Researcher: The target is thioredoxin from Chryseobacterium lacus.

Target sequence: MKNKLTKIVIVAGVIAIQPALAQETPNKETTQQKNNMLIGIHTSDEFEKAPYSDWYQKEYAEYTPDKASIEALKGTQLNQSRLTVFLGTWCGDSHREFPRFMKILHALDFPEDQLTIYALDRNKQSPDGDEKKFNILRVPTFIIHQDGNETGRIIEYPQSGWLEKDLLEILNRTP

Starting binder: MPLPEFLQRLRYMILIAERYGLPPEDIAEIAARIIADYLRYGDLDGDYWAYIYQLIRYRASLYQ

Computed backbone of the complex, before any changes:
Amino acid sequence: MKNKLTKIVIVAGVIAIQPALAQETPNKETTQQKNNMLIGIHTSDEFEKAPYSDWYQKEYAEYTPDKASIEALKGTQLNQSRLTVFLGTWCGDSHREFPRFMKILHALDFPEDQLTIYALDRNKQSPDGDEKKFNILRVPTFIIHQDGNETGRIIEYPQSGWLEKDLLEILNRTP
Amino acid sequence: MPLPEFLQRLRYMILIAERYGLPPEDIAEIAARIIADYLRYGDLDGDYWAYIYQLIRYRASLYQ
Repeated sequence: MKNKLTKIVIVAGVIAIQPALAQETPNKETTQQKNNMLIGIHTSDEFEKAPYSDWYQKEYAEYTPDKASIEALKGTQLNQSRLTVFLGTWCGDSHREFPRFMKILHALDFPEDQLTIYALDRNKQSPDGDEKKFNILRVPTFIIHQDGNETGRIIEYPQSGWLEKDLLEILNRTP
Repeated sequence: MPLPEFLQRLRYMILIAERYGLPPEDIAEIAARIIADYLRYGDLDGDYWAYIYQLIRYRASLYQ
């Protein structure tokens, strides 16, 4: 098969061009990927079901919240706050941080009627433009409101290395 | 990617690797790879960091 050697040279030149073209899309999203992308407001229990349970339940089980931070958070007004989450079911950072965030909330017995979860498309948009109302540029984003006012947010990952420590810092700020 | 943002991401990956119980030699190898990639390409996107996280989880699974 003499074409292999000749086409290897030609393909190498084309390969240098193709990586730039291939970045336009991993081509089209498959029907399964589109059907599995959550958009809009959702509840935490939806992530315990397939297909989201594959990443949600694994990460949830593996995370051990920092006990000292959990105890300190019980002394704050976190359970009287409104929490808003923006995530992408396509987003690797969301797959890691959102289940961890939920495990922290569960350890605190956080009232989930005070939690709103927005799922965004790959352009980080929702049909109602909720991401614009909260100035969301990256996912996941976790926002804390007290008395109707945003008191802090965690963008993409915790700066301290622990979500519960970042939450504690936000809750301990002097207004 | 600005250098301060890169260093925060690197620090977080190192912390994750420690939590998963990777030995210091594996952590150093992964950190060196991340630094080399930053120096070569200048910008590391979310897919890159997701790959690094999965690499850490895979490496950790070899010690369980």

Modeller: All structures and binding effects here are computed predictions, not measurements.

Researcher: Binder Arg57 forms salt bridges with target Glu59 and Glu62 and lies against Lys58. With Arg57→Tyr, is predicted binding tightened or loosened?

Modeller: Loosened, by the look of it. The pose shifts, and tyrosine touches target Lys58 and hydrogen-bonds to Glu62, but both salt bridges go. This acidic pair seems to favor a positive partner, so Arg57 stays.

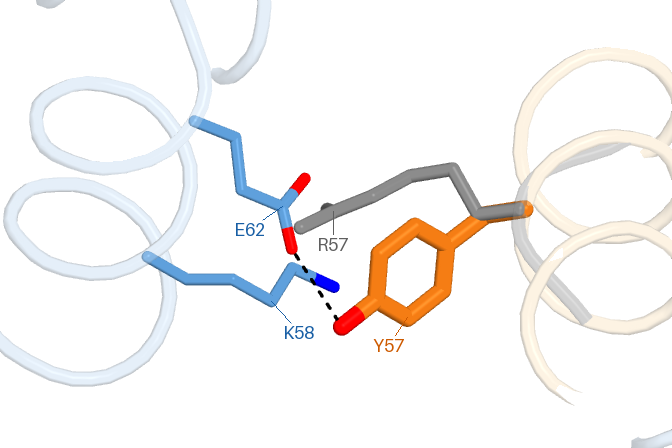
Arg57→Tyr beside target Lys58 and Glu62, with the old side chain gray, the new one orange and target residues blue. Only one of the repeated predictions is pictured each time, with dashes for its possible hydrogen bonds; only those that persist from model to model count as bonds in the text.

Researcher: Binder Ala50 grazes target Gly92. Would ordering Ala50→Ser give me a better binder?

Modeller: Yes, a better predicted binder, and it becomes the baseline. Serine brushes target Gly92 and Asp93, and the pose shifts, taking binder Tyr12 off target Arg96. A small hydroxyl may suit this polar edge, though such faint contacts explain little.

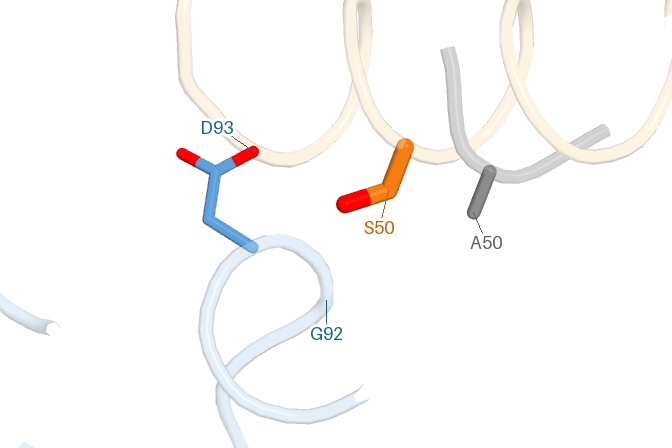
Ala50→Ser with target Gly92 and Asp93.

Researcher: Binder Gln8 touches target Tyr157 and hydrogen-bonds to Gln159, Ile16 skims target Arg96, and Ser61 has no steady contact. If built, would Gln8→Arg/Ile16→Glu/Ser61→Ala beat the baseline?

Modeller: Most likely, yes, and all three carry forward. Arg8 keeps target Tyr157 but loses Gln159, Ala61 makes no contact, and Glu16 gains a salt bridge with target Arg100. That charge pair is a plausible cause, though no mutation is isolated.

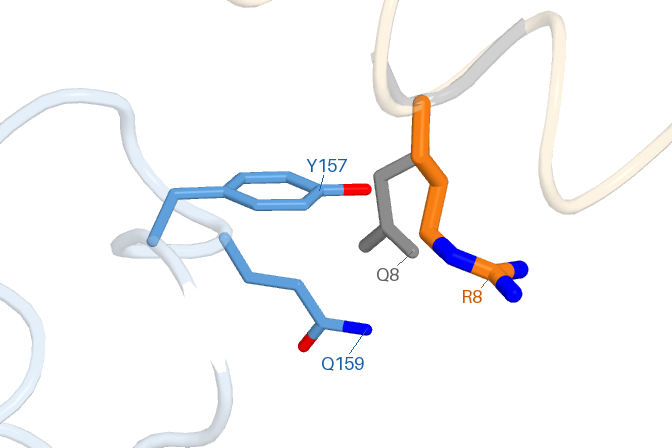
Gln8→Arg with target Tyr157 and Gln159.

Researcher: Binder Arg19 hydrogen-bonds to the backbone of target Gly161, near Arg100; Asp45 sits in a loop without steady contact. Say whether Arg19→Thr/Asp45→Leu raises predicted binding.

Modeller: It doesn't; it lowers it sharply, and no reliable complex emerges. Threonine may be too short to reach that backbone, but the loop mutation could also contribute.

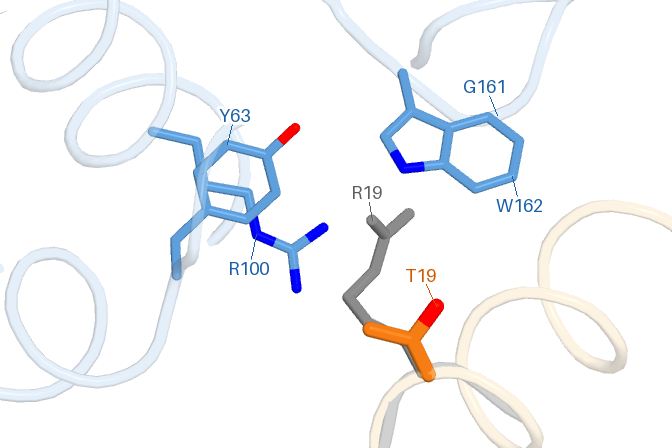
Arg19→Thr, overlaid on the baseline pose, with target Tyr63, Arg100, Gly161 and Trp162.

Researcher: Binder Tyr12 hydrogen-bonds to target Glu97 and Arg100 and rests on Tyr157, Pro158 and Gly161. Binder Leu55 makes no contact, while Arg57 holds its glutamates. Does Tyr12→Arg/Leu55→Tyr/Arg57→Ala tighten or loosen things?

Modeller: It loosens predicted binding greatly, leaving no trustworthy pose. Removing a well-seated ring and the Arg57 salt bridges together probably costs too much, though I can't apportion the loss.

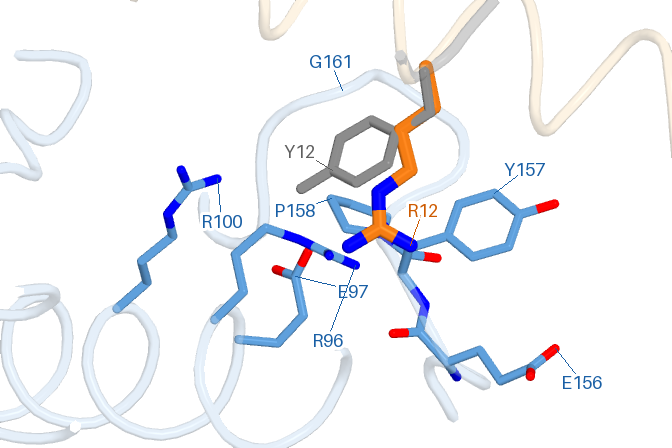
Tyr12→Arg, overlaid on the baseline pose, with target residues including Glu97, Arg100, Tyr157 and Pro158.

Researcher: Binder Glu5 pairs with target Arg138. Binder Arg9 bridges target Asp93 and Glu156 and leans on Tyr157, while binder Tyr58 makes no contact. Would Glu5→Ala/Arg9→Tyr/Tyr58→Arg be a better one to order?

Modeller: No, it is predicted to be far worse. Ala5 only grazes target Tyr157, Tyr9 touches that ring and hydrogen-bonds to Asp93, and Arg58 stays clear. A neutral hydrogen bond is probably poor compensation for the lost salt bridges.

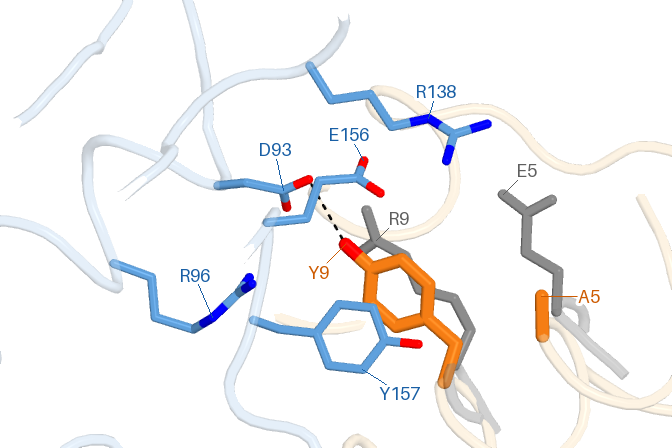
Arg9→Tyr and Glu5→Ala with target Asp93, Arg96, Arg138, Glu156 and Tyr157.

Researcher: Binder Tyr20 hydrogen-bonds to target Glu62, and Tyr48 has no lasting contact. Assuming Tyr20→Phe/Tyr48→Leu were built, would it beat the baseline?

Modeller: Probably not; it would fall short. The pose moves, Phe20 hardly reaches target Glu62, and Leu48 makes no contact. Binder Tyr12 regains target Arg96, but the missing hydroxyl at position 20 may matter more.

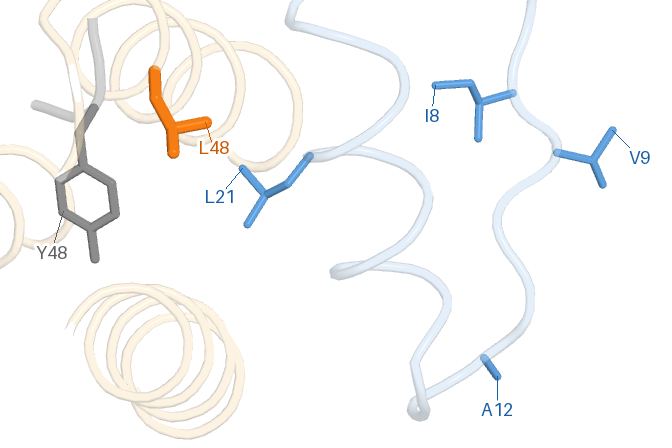
Tyr48→Leu with target Ile8, Val9, Ala12 and Leu21.

Researcher: Binder Arg9 and Tyr12 keep those polar and ring contacts, and Tyr58 still has none. Tell me whether Arg9→Met/Tyr12→Phe/Tyr58→Ile raises binding.

Modeller: It doesn't; predicted binding drops steeply. In a shifted pose, Met9 keeps only target Tyr157, and Ile58 touches nothing. Phe12 lies against target Arg96, Tyr157, Pro158 and Gly161 but cannot hydrogen-bond to Glu97 or Arg100. Packing alone seems insufficient on this charged surface.

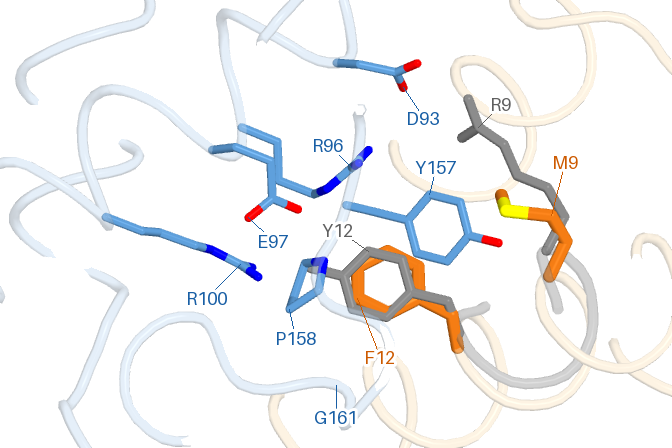
Tyr12→Phe and Arg9→Met with target residues including Asp93, Glu97, Arg100 and Tyr157.

Researcher: Binder Arg9 spans target Asp93 and Glu156, and Tyr51 brushes target Val14. With Arg9→Ile/Tyr51→Val, is binding tighter or looser?

Modeller: Much looser, by the look of the prediction. The binder shifts, Ile9 retains only target Tyr157, and Val51 loses touch. Leaving those acids unpaired is the likely cost, although the smaller residue at 51 may add to it.

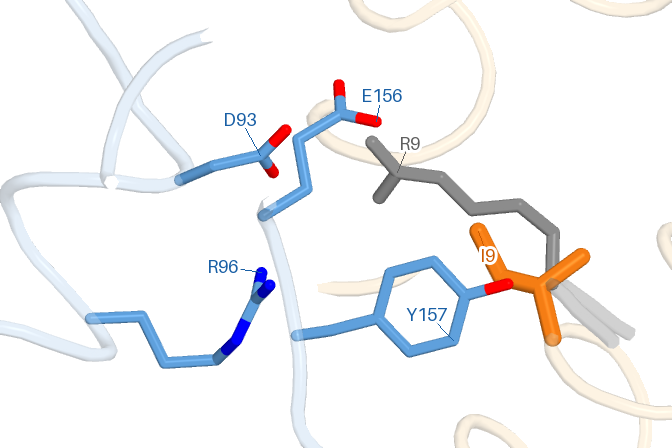
Arg9→Ile with target Asp93, Arg96, Glu156 and Tyr157.

Researcher: Neither binder Arg33, in the second helix, nor Asp45 steadily touches the target. Would ordering Arg33→Lys/Asp45→Asn get me a better binder?

Modeller: No, an equivalent one is expected, so the baseline stands. Neither replacement gains a contact, which fits mild changes outside the interface.

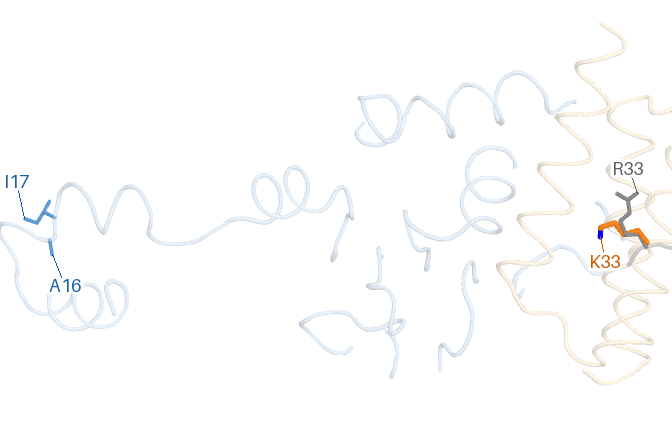
Arg33→Lys with target Ala16 and Ile17.

Researcher: Binder Met13 has no steady contact, while Arg9 has its acidic partners. Would Arg9→Gln/Met13→Gln, once built, outdo the baseline?

Modeller: Probably not; it would fall far short. The pose shifts, Gln9 keeps just target Tyr157, and Gln13 adds no contact. Aromatic, aliphatic and now neutral polar replacements all accompany large predicted losses. That suggests position 9 needs its charge, though it never changes alone.

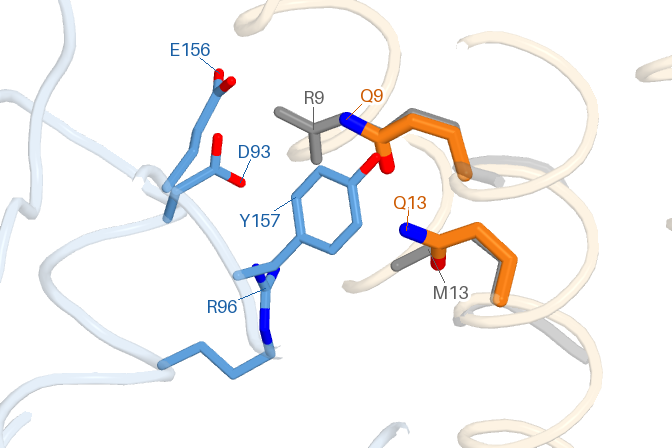
Arg9→Gln and Met13→Gln with target Asp93, Arg96, Glu156 and Tyr157.

Researcher: Binder Arg19 reaches the backbone of target Gly161, and Tyr51 lightly touches target Val14. Say whether Arg19→Asp/Tyr51→Lys raises predicted binding.

Modeller: It doesn't; it lowers it severely, with no dependable pose. An acid might seem suited to nearby target Arg100, but aspartate is short and cannot donate arginine's hydrogen bond. Lys51 may share the blame.

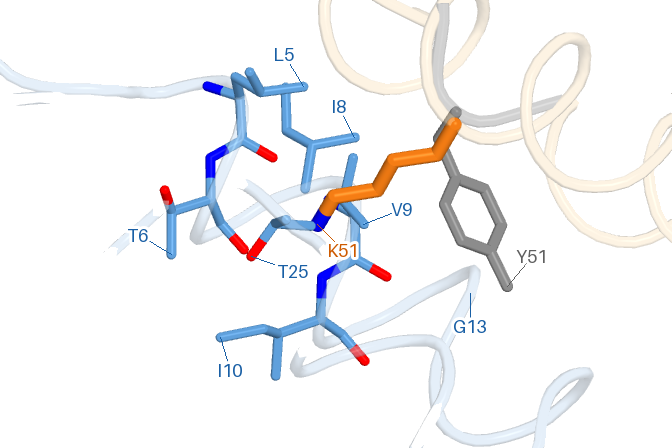
Tyr51→Lys, overlaid on the baseline pose, with target residues including Ile8, Val9 and Ile10.

Researcher: Binder Pro2, near the chain's start, and Asp26, in the second helix, lack steady target contacts. Does Pro2→Asp/Asp26→Glu tighten or loosen binding?

Modeller: It tightens it, according to the prediction, and this becomes the baseline. The pose shifts, yet neither new residue touches the target, so the contacts don't explain the gain.

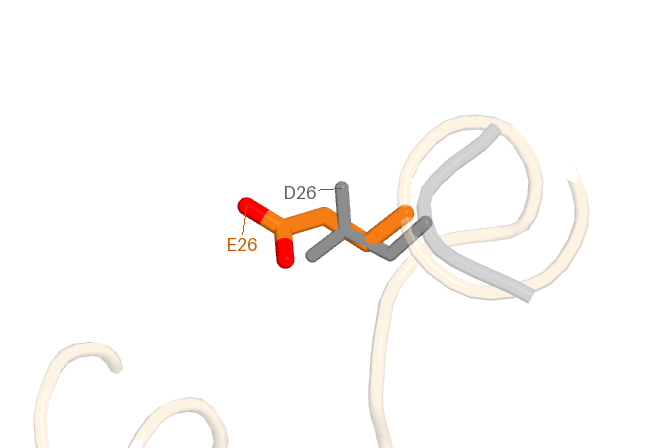
Asp26→Glu, with no target residue close enough to draw.

Researcher: Binder Glu16 pairs with target Arg100. Binder Tyr53 hydrogen-bonds to target Glu59 and Arg100 and lies against Arg96, while binder Arg57 bridges target Glu59 and Glu62. Would ordering Glu16→Gln/Tyr53→Arg/Arg57→Tyr improve on what I have?

Modeller: No, expect a far worse binder, with no credible pose. Arg57→Tyr is already unfavorable alone. The other mutations remove an acid and add a positive charge near the target's arginines, which plausibly compounds the loss.

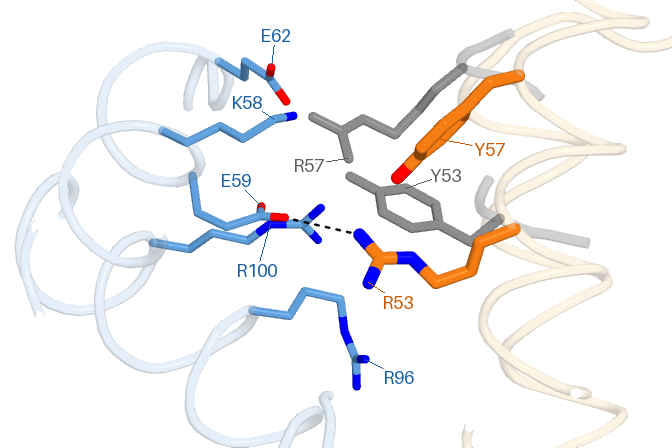
Tyr53→Arg and Arg57→Tyr with target Lys58, Glu59, Glu62, Arg96 and Arg100.

Researcher: Binder Glu16 has that salt bridge to target Arg100, and Asp45 has no partner. If Glu16→Asp/Asp45→Tyr were built, would it beat the baseline?

Modeller: Probably not; they'd be even, so the baseline stays. Asp16 keeps the bridge and touches target Arg96, while Tyr45 makes no contact. As the pose shifts, binder Tyr20 trades target Glu62 for Glu59, binder Ser50 bonds to target Gly92's backbone, and binder Tyr53 loses its bond to target Arg100. Either acid seems workable at 16. Position 45's tolerance also points toward Arg19 in the earlier Arg19→Thr/Asp45→Leu loss.

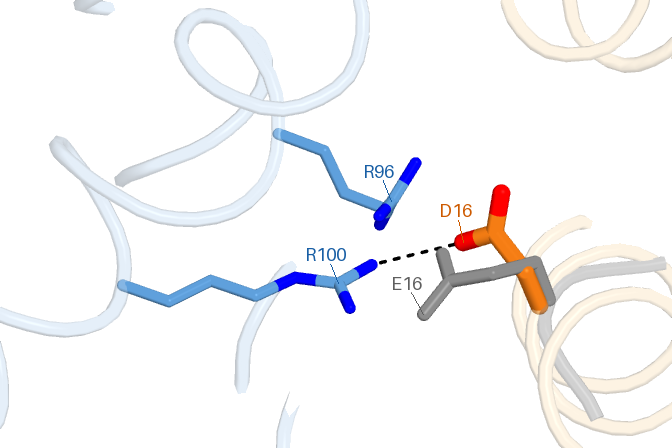
Glu16→Asp with target Arg96 and Arg100.

Researcher: Binder Glu5 pairs with target Arg138, close to Glu156, and binder Tyr20 hydrogen-bonds to target Glu62. Tell me whether Glu5→Arg/Tyr20→Arg raises binding.

Modeller: It doesn't; predicted binding falls a long way, and the binder sits differently. Arg5 bridges to target Glu156 but presses against the like-charged Arg138, while Arg20 leaves target Glu62 for Glu169. The new salt bridges apparently don't compensate for the disrupted arrangement.

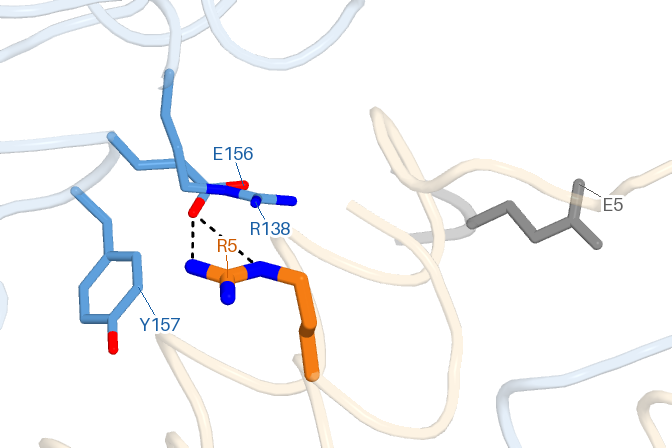
Glu5→Arg with target Arg138, Glu156 and Tyr157.

Researcher: Which design is best overall?

Modeller: The one carrying Pro2→Asp/Gln8→Arg/Ile16→Glu/Asp26→Glu/Ala50→Ser/Ser61→Ala. It is predicted to bind far better than the start, with a confidently modelled interface.

Its sequence: MDLPEFLRRLRYMILEAERYGLPPEEIAEIAARIIADYLRYGDLDGDYWSYIYQLIRYRAALYQ

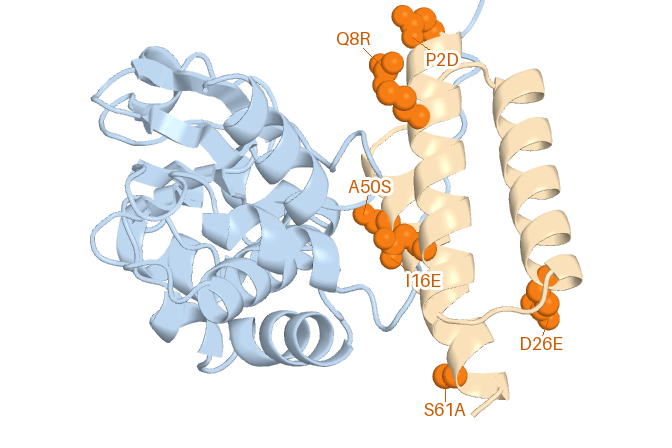
The final complex, with the target pale blue, the binder pale orange and side chains that differ from the start as orange spheres.

Researcher: What does this target want from a binder?

Modeller: The predictions favor matched charges around well-placed tyrosines. On the binder's first helix, that means Glu5 for target Arg138, Arg9 for target Asp93 and Glu156, and an acid at 16 for target Arg100. Binder Tyr12 offers a ring to target Tyr157, Pro158 and Gly161, and a hydroxyl to Glu97 and Arg100. Binder Arg19 reaches target Gly161's backbone, and binder Tyr20 bonds to target Glu62.

On the third helix, they favor serine at 50, Tyr51 against target Ile8 and Ile10, Tyr53 between target Glu59 and Arg100, and Arg57 for target Glu59 and Glu62.

They disfavor neutralizing Arg9 or Arg57, shortening Arg19, reversing the charge at 5, and stripping the hydroxyl from Tyr12 or Tyr20. Most of those preferences are inferred from combined mutations; only Arg57→Tyr and Ala50→Ser are seen alone.